# Mutations at the interface between an antibody Fv and a Streptomyces secreted protein

The target is a secreted protein from an unclassified Streptomyces, and the sequence studied here may represent a single domain of it.

Target sequence: MGASPAQAAGENWKVYSTHFSPKGYDLPLRYGRHDNTAGHTTGFGAYHIDDRNHRLGVISWSDFKDDIDQVLDSPSTKCSKNGTKWECVSKLSSGVSQFGNMKVVYTHSDSGTPDGRPKGIITAFYLHDCGCLK

The binder is an antibody Fv with the starting sequences: VH: EVQLVESGGGLVQPGGSLRLSCAASGFTFILYTIHWVRKAPGKGLEWVARIRPASGTTRYADSVKGRFTISADTSKNTAYLQMNSLRAEDTAVYYCSRLTGTGGDYFDYWGQGTLVTVSS VL: DIQMTQSPSSLSASVGDRVTITCRASQDVSFFLAWYQEKPGKAPKLLIYSSDKLQSGVPSRFSGSRSGTDFTLTISSLQPEDFATYYCQQSLSDLYTFGQGTKVEIK

Predicted structure:
Amino acid sequence: MGASPAQAAGENWKVYSTHFSPKGYDLPLRYGRHDNTAGHTTGFGAYHIDDRNHRLGVISWSDFKDDIDQVLDSPSTKCSKNGTKWECVSKLSSGVSQFGNMKVVYTHSDSGTPDGRPKGIITAFYLHDCGCLK
Amino acid sequence: EVQLVESGGGLVQPGGSLRLSCAASGFTFILYTIHWVRKAPGKGLEWVARIRPASGTTRYADSVKGRFTISADTSKNTAYLQMNSLRAEDTAVYYCSRLTGTGGDYFDYWGQGTLVTVSS
Amino acid sequence: DIQMTQSPSSLSASVGDRVTITCRASQDVSFFLAWYQEKPGKAPKLLIYSSDKLQSGVPSRFSGSRSGTDFTLTISSLQPEDFATYYCQQSLSDLYTFGQGTKVEIK
Repeated sequence: MGASPAQAAGENWKVYSTHFSPKGYDLPLRYGRHDNTAGHTTGFGAYHIDDRNHRLGVISWSDFKDDIDQVLDSPSTKCSKNGTKWECVSKLSSGVSQFGNMKVVYTHSDSGTPDGRPKGIITAFYLHDCGCLK
Repeated sequence: EVQLVESGGGLVQPGGSLRLSCAASGFTFILYTIHWVRKAPGKGLEWVARIRPASGTTRYADSVKGRFTISADTSKNTAYLQMNSLRAEDTAVYYCSRLTGTGGDYFDYWGQGTLVTVSS
Repeated sequence: DIQMTQSPSSLSASVGDRVTITCRASQDVSFFLAWYQEKPGKAPKLLIYSSDKLQSGVPSRFSGSRSGTDFTLTISSLQPEDFATYYCQQSLSDLYTFGQGTKVEIK
């Protein structure tokens, strides 16, 4: 069962919003690709974030993007490299008790991108103060 | 059940001020953004303003920026729209609504609306 | 701002008719589009989200579709309760904008 019927050809590399890494490097958030139906994460970007319900059904895209920037801009953010990806985590000033932290996962790789910009932000999601989702 | 109840509408002269309230119940208020959307007579719907109660961050339509202020009191589960320097074109039914974010942003629950009339 | 242009502004139809309403975005909004129904004296009601997904509790005679920047709301067999004004709304940006509305009237 194929790709989502709502996603147009070529749409996955279009830029939804522009962000910057902690060191100031370009990180677009792209529309991306929906996850497949096999239950394994194969998507990235805005479509993947919504497929996984990472906005919890309650957080607007505007607020979600602001939270991403808070993680990427905060001097207290802890980042580590995991393979070809970076993972950054920070406590949010906007956080409620069960969703007080956010992780942002991104890559600088521009391999296969059509516009010379990196793939950018792969996903982002909230973490509880206890280190668990939701 | 989710409820949003607007109040504070009425008749006001141009240049005057009015404060609308949106009392929320049946959901965890601090998690949602709260929005004001208005419908002027003979016109369509127009988004006006929103607040994220958890952070206090706000956004405004250009038509009201500098004149309207949205705020929230999380202890009362209530959002407010302070409307200053009112004009005839601000005459509308004002709805408050909450936004949900699954597969886009959309307004799933609306209050009944409160009428604001700006007239000499 | 992203402008949403609906057509027609109004239409007359009979119970049982197939009704089609179109909404055009001034730029690509992806699937970030919703449809609302408004009846006199009542708050708007969400019908369709994500361009083509039916909101819970909404009859299956309502459907949505997308072709590029053109979006369509279809009522497959109009019922008496469907006489109302319909609005599209984009959510690509947080300056949400609505179409001007389409009034569906009794013929």

Numbering is sequential along each chain and follows no antibody convention. Binder residues carry the prefix H: or L: for the heavy or light chain, while unprefixed residues belong to the target. All structures and outcomes are computed predictions, and none is a laboratory measurement.

The site spans helices, loops and strand residues. The heavy chain faces a largely polar stretch from D50 to D67, including the loop that carries N53, R55, G57 and V58, and reaches S94 and V96. The light chain faces the aromatic residues Y16, Y31, Y47 and W61, along with E11 and K14. Each mutant is made from, and compared with, the best design so far, called the incumbent.

## H:G101F and H:G104N

The predicted binding outcome for H:G101F with H:G104N, relative to the starting design, is a large loss. Both CDR-H3 glycines originally form backbone hydrogen bonds, H:G101 with the backbone of G57 and H:G104 with D50 and R55. The mutant cannot be placed reliably on the target. Side chains may obstruct this close approach or alter the loop's shape, although the two effects cannot be separated.

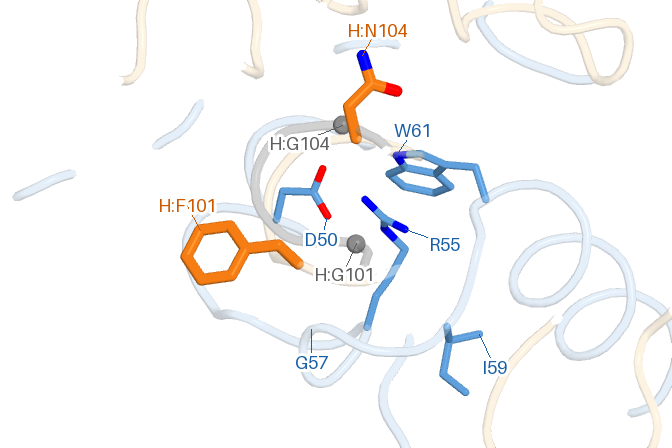
H:G101F and H:G104N near D50, R55 and G57, with old side chains in gray, new ones in orange and target residues in blue. Here and below, any dashes link polar atoms that lie close in one sampled model; some don't hold up in repeat predictions, and the text doesn't count them.

## H:I30D and H:G101D

Modelling places H:I30D with H:G101D far below the incumbent. Beforehand, H:I30 in CDR-H1 rests against V96 and H:G101 bonds to G57; afterwards, no dependable binding geometry emerges. Aspartate is a poor partner for valine and also lacks the backbone freedom of glycine, so either mutation could be responsible.

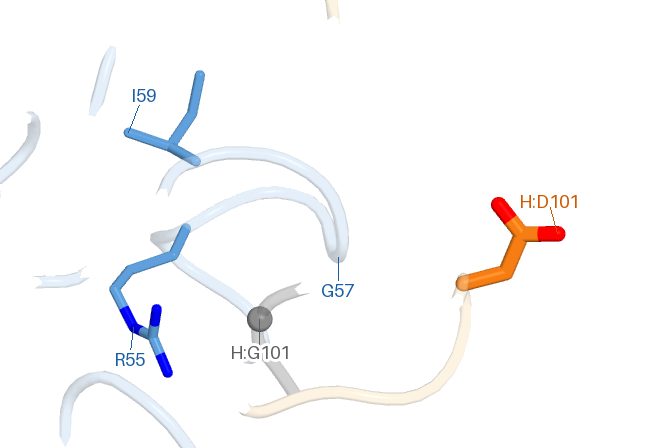
H:G101D, laid onto the earlier design's pose, beside R55, G57 and I59.

## H:G101R and H:D105S

The computed effect of H:G101R with H:D105S on binding is strongly detrimental. In the incumbent, H:D105 of CDR-H3 forms a salt bridge with R55, lies against S60 and W61, and hydrogen-bonds to the W61 backbone. The mutant's position is uncertain. Serine cannot retain the salt bridge, and an arginine replacing the glycine at G57 plausibly adds both crowding and repulsion near R55.

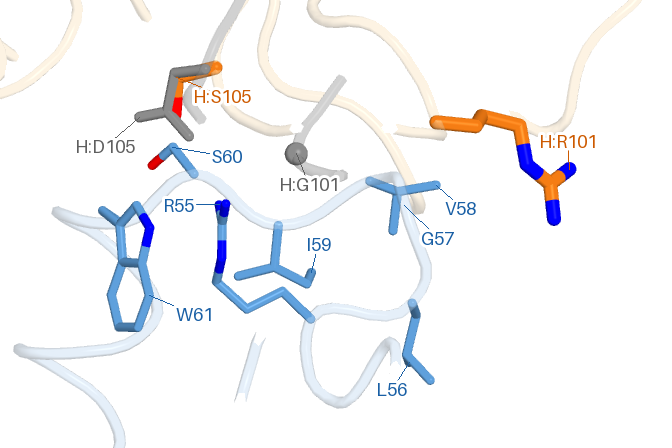
H:G101R and H:D105S, superimposed on the earlier pose, with R55, G57, S60 and W61.

## H:D105H

The H:D105H mutant is predicted to bind far less strongly than the incumbent. This single mutation exchanges the aspartate that engages R55, S60 and W61 for a larger, mostly neutral ring, and it suffices to leave the complex without a reliable model. The charge of the carboxylate, its compact shape, or both appear important.

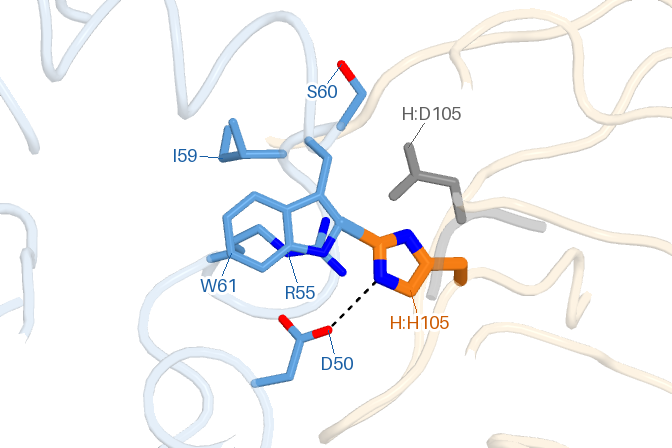
H:D105H among D50, R55, S60 and W61.

## H:T102Y

After H:T102Y, the predicted affinity is higher. The CDR-H3 threonine hydrogen-bonds to N53, whereas the tyrosine only grazes D50, N53, R55 and G57. These contacts do not explain the gain. The mutant becomes the incumbent, and H:Y102 is carried forward.

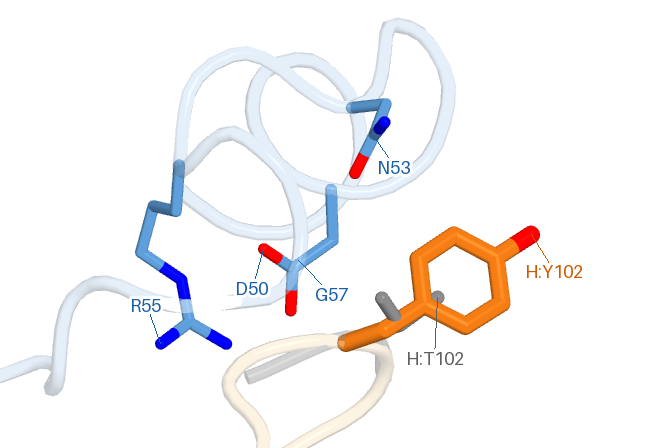
H:T102Y beside D50, N53, R55 and G57.

## H:L31G and H:T100D

Against the new incumbent, the modelled outcome for H:L31G with H:T100D is a large loss. H:L31 in CDR-H1 contacts V58 and V96, and H:T100 in CDR-H3 hydrogen-bonds to the G57 backbone. The mutant has no well-defined placement. Glycine removes a hydrophobic side chain and aspartate replaces a hydroxyl with a charge, either of which might unsettle the interface.

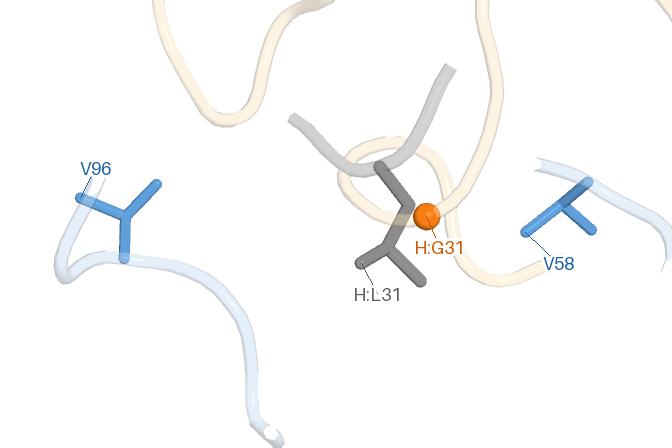
H:L31G with V58 and V96.

## H:D105K and L:S30Y

The prediction ranks H:D105K with L:S30Y far below the incumbent, in which H:D105 pairs with R55 and L:S30 of CDR-L1 touches Y31. No trustworthy arrangement is found for the mutant. Charge reversal beside R55 is a likely cause, given the result with histidine, and the contribution of L:S30Y remains unknown.

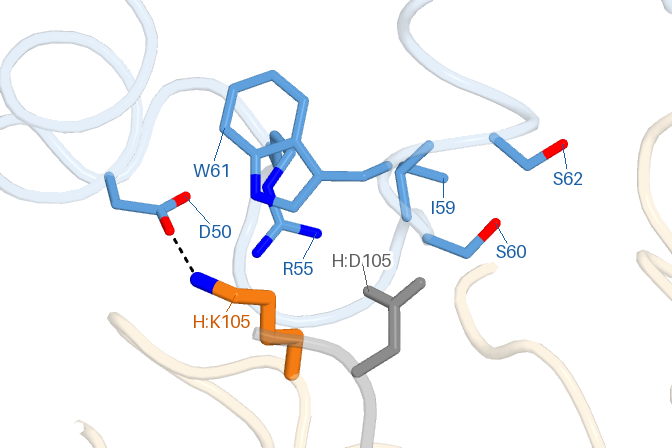
H:D105K near D50, R55, S60 and W61.

## H:L99E and H:Y102V

The predicted effect of H:L99E with H:Y102V is severely detrimental. Of these CDR-H3 residues, H:L99 sits against S60, while H:Y102 makes only glancing contacts around N53. The mutant's contacts cannot be assigned with confidence. Partly burying a glutamate where leucine lay could be costly, but a contribution from the β-branched valine cannot be excluded.

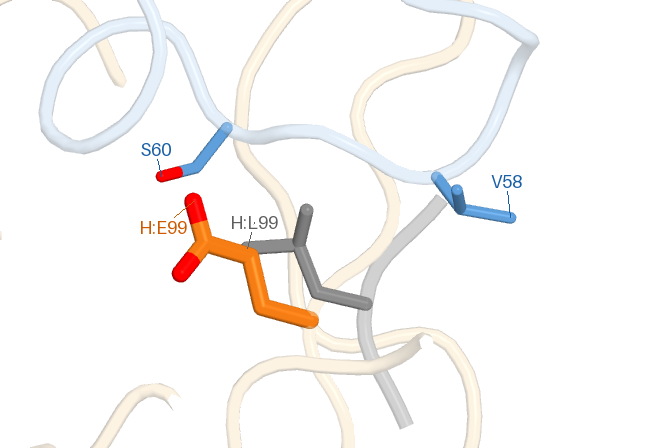
H:L99E beside V58 and S60.

## H:G104P and L:L92Y

The mutant carrying H:G104P and L:L92Y is expected to bind much less strongly than the incumbent. The backbone hydrogen bond from H:G104 to R55 disappears, and proline makes no persistent contact. In CDR-L3, L:L92 contacts Y16 and Y31, but the tyrosine retains only Y16.

Elsewhere, H:G101 loses G57, H:L31 loses V96 and L:F32 loses W61. New hydrogen bonds from H:T33 to D63 and H:G103 to R55, and a contact between H:A54 and S94, do not compensate. The pattern suggests that proline distorts CDR-H3, though neither mutation is tested alone.

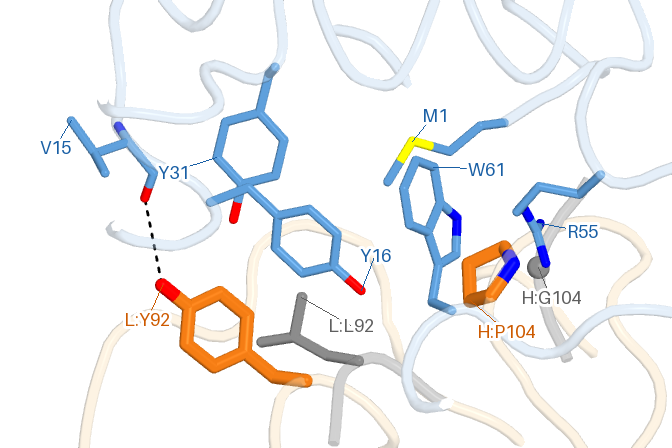
L:L92Y and H:G104P with Y16, Y31, R55 and W61.

## H:Y32F and H:L99Y

After H:Y32F and H:L99Y, the computed affinity is lower. Both positions keep their partners, V58 for H:F32 in CDR-H1 and S60 for H:Y99, but the Fv shifts on the target. The H:G101 backbone bond moves from G57 to V58, H:G104 releases R55, and H:L31 leaves V96. Meanwhile, H:R50 gains a salt bridge with D66 and H:D105 a hydrogen bond to the S62 backbone. The bulkier H:Y99 may displace the loop, although the pairing leaves this unresolved.

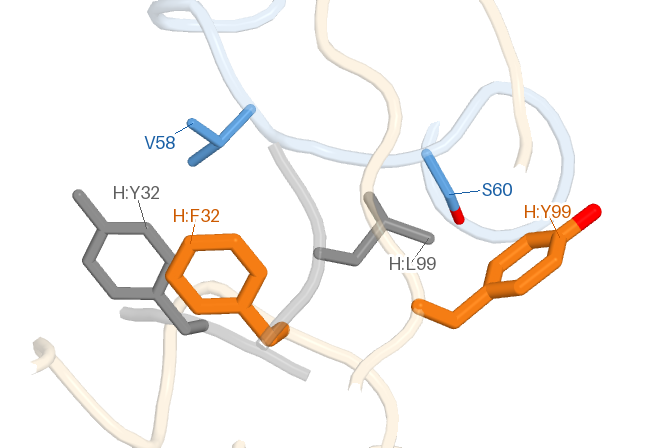
H:L99Y and H:Y32F with V58 and S60.

## H:T100S and L:S91Y

Modelling puts H:T100S with L:S91Y far beneath the incumbent. H:T100 bonds to the G57 backbone and L:S91 in CDR-L3 scarcely reaches Y16, whereas the mutant yields no credible complex. Since serine preserves the threonine hydroxyl, crowding by the new tyrosine is plausible, but the missing methyl group may also matter.

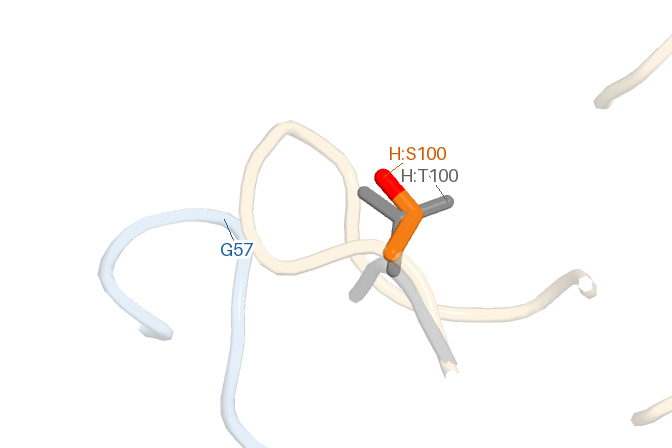
H:T100S, overlaid on the earlier design's pose, next to G57.

## L:L92F

The modelled effect of L:L92F on binding is favorable. Phenylalanine preserves the leucine's contacts with Y16 and Y31 and adds a hydrogen bond from its own backbone to Y16. L:D28 also gains packing and a hydrogen bond with Y31. An aromatic ring probably fits these tyrosines well, and the earlier loss with L:L92Y need not contradict this, because it included H:G104P. L:L92F joins H:T102Y in the incumbent.

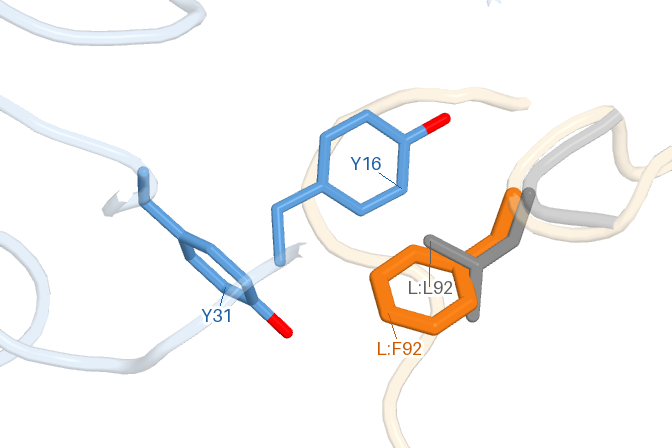
L:L92F with Y16 and Y31.

## H:D105T

The H:D105T mutant is predicted to bind far more weakly than the incumbent. Threonine keeps the S60 contact and the hydrogen bond to the W61 backbone, but loses the R55 salt bridge and the packing against W61. H:G103 and H:G104 also lose their backbone bonds to D50, while H:T100 gains one to the G57 backbone. A small polar residue thus seems insufficient. Every replacement tried here removes the negative charge, which may help hold the neighboring loop in place.

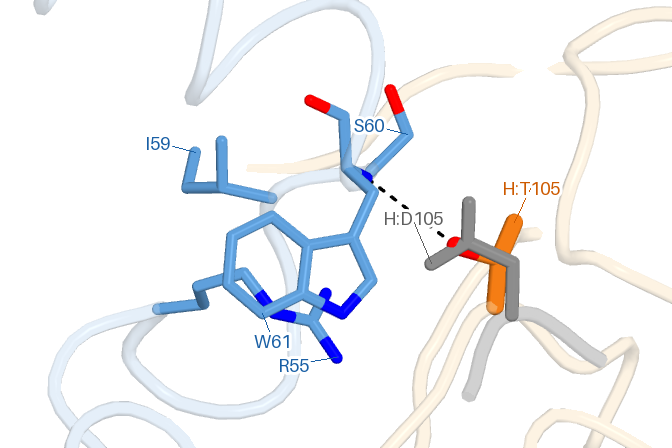
H:D105T among R55, I59, S60 and W61.

## H:Y102F

After H:Y102F, the expected affinity is about the same. In the current incumbent the tyrosine rests on N53, and phenylalanine does likewise, while H:S55 gains a contact with S94. The hydroxyl therefore appears dispensable. The incumbent retains H:Y102.

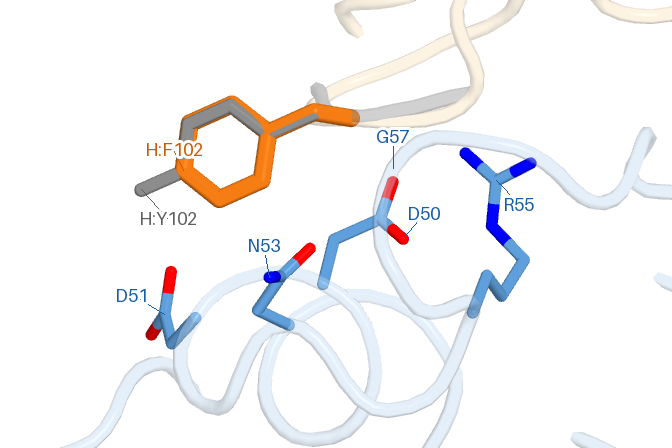
H:Y102F near D50, D51, N53 and R55.

## H:Y102T

The predicted outcome for H:Y102T, which restores the starting residue, is essentially a tie with the incumbent. Packing against N53 gives way to marginal contacts with D50, N53, R55 and G57, and H:R59 loses a salt bridge with D66. The earlier advantage of tyrosine is not reproduced, so it may depend on the surrounding sequence or be less robust than it first appeared. The incumbent is unchanged.

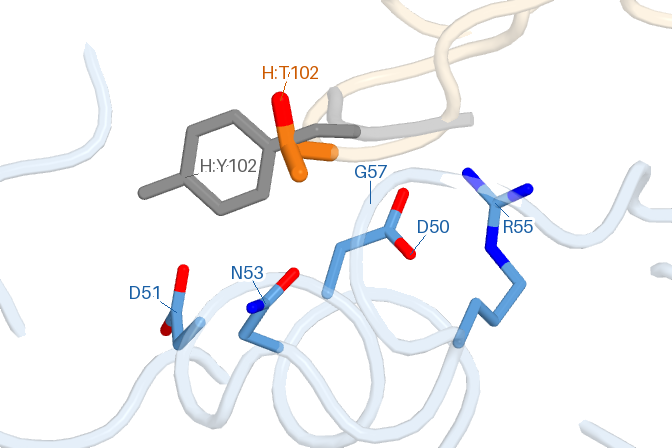
H:Y102T beside D50, N53, R55 and G57.

## H:G103L and L:S30F

The prediction places H:G103L with L:S30F above the incumbent. In CDR-H3, leucine keeps the glycine's backbone hydrogen bond to D50 and adds packing against that residue. In CDR-L1, serine contacts Y31 and hydrogen-bonds to Y47, whereas phenylalanine gives up that bond and lies against E11, Y31 and Y47. Both mutations plausibly improve surface fit, and neither can be credited alone. Both are carried forward.

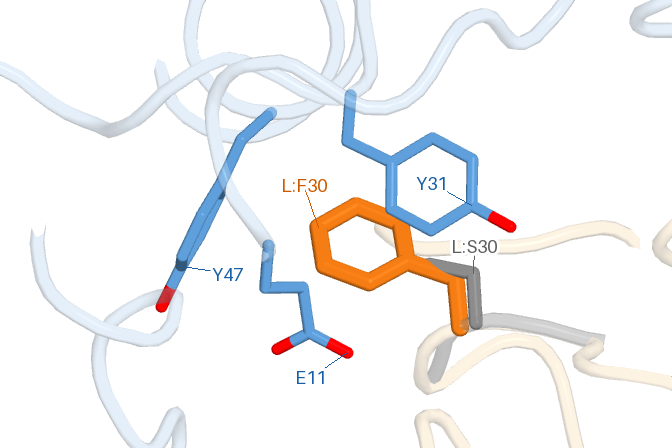
L:S30F with E11, Y31 and Y47.

## The combination of H:T102Y, H:G103L, L:S30F and L:L92F

The best design overall carries these four mutations. It is predicted to bind far better than the starting Fv, and its interface is modelled with confidence.

Final sequences: VH: EVQLVESGGGLVQPGGSLRLSCAASGFTFILYTIHWVRKAPGKGLEWVARIRPASGTTRYADSVKGRFTISADTSKNTAYLQMNSLRAEDTAVYYCSRLTGYLGDYFDYWGQGTLVTVSS VL: DIQMTQSPSSLSASVGDRVTITCRASQDVFFFLAWYQEKPGKAPKLLIYSSDKLQSGVPSRFSGSRSGTDFTLTISSLQPEDFATYYCQQSFSDLYTFGQGTKVEIK

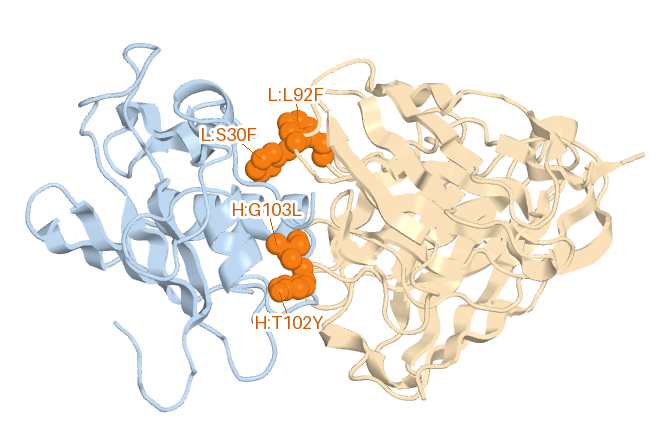
The whole final complex, with the target in pale blue, the binder in pale orange and side chains that differ from the start as orange spheres.

The predictions favor a CDR-H3 that lies close against the target between D50 and W61. The clearest requirement is aspartate at H:105, paired with R55 and the W61 backbone. Glycine is the safest choice at H:101 and H:104, whose backbones bond to G57, D50 and R55, although each is replaced only in double mutants. The intervening positions are more permissive: H:102 accepts tyrosine, phenylalanine or threonine, and H:103 accommodates leucine.

On the light chain, the predictions favor aromatic packing against Y16, Y31 and Y47, with phenylalanine supported directly at L:92 and as part of a pair at L:30. L:F31 and L:F32 extend this aromatic surface. Salt bridges join H:R50 to D63, H:R52 to D63 and D67, L:D28 to K14 and L:R66 to E11, though no mutation tests these residues or those two phenylalanines.

The change to avoid above all is removal of the H:105 carboxylate. With the lesser certainty of paired mutations, the predictions also disfavor side chains at H:101 or H:104, acidic residues at H:30, H:99 or H:100, loss of the H:31 leucine, and tyrosine at H:99 or L:91.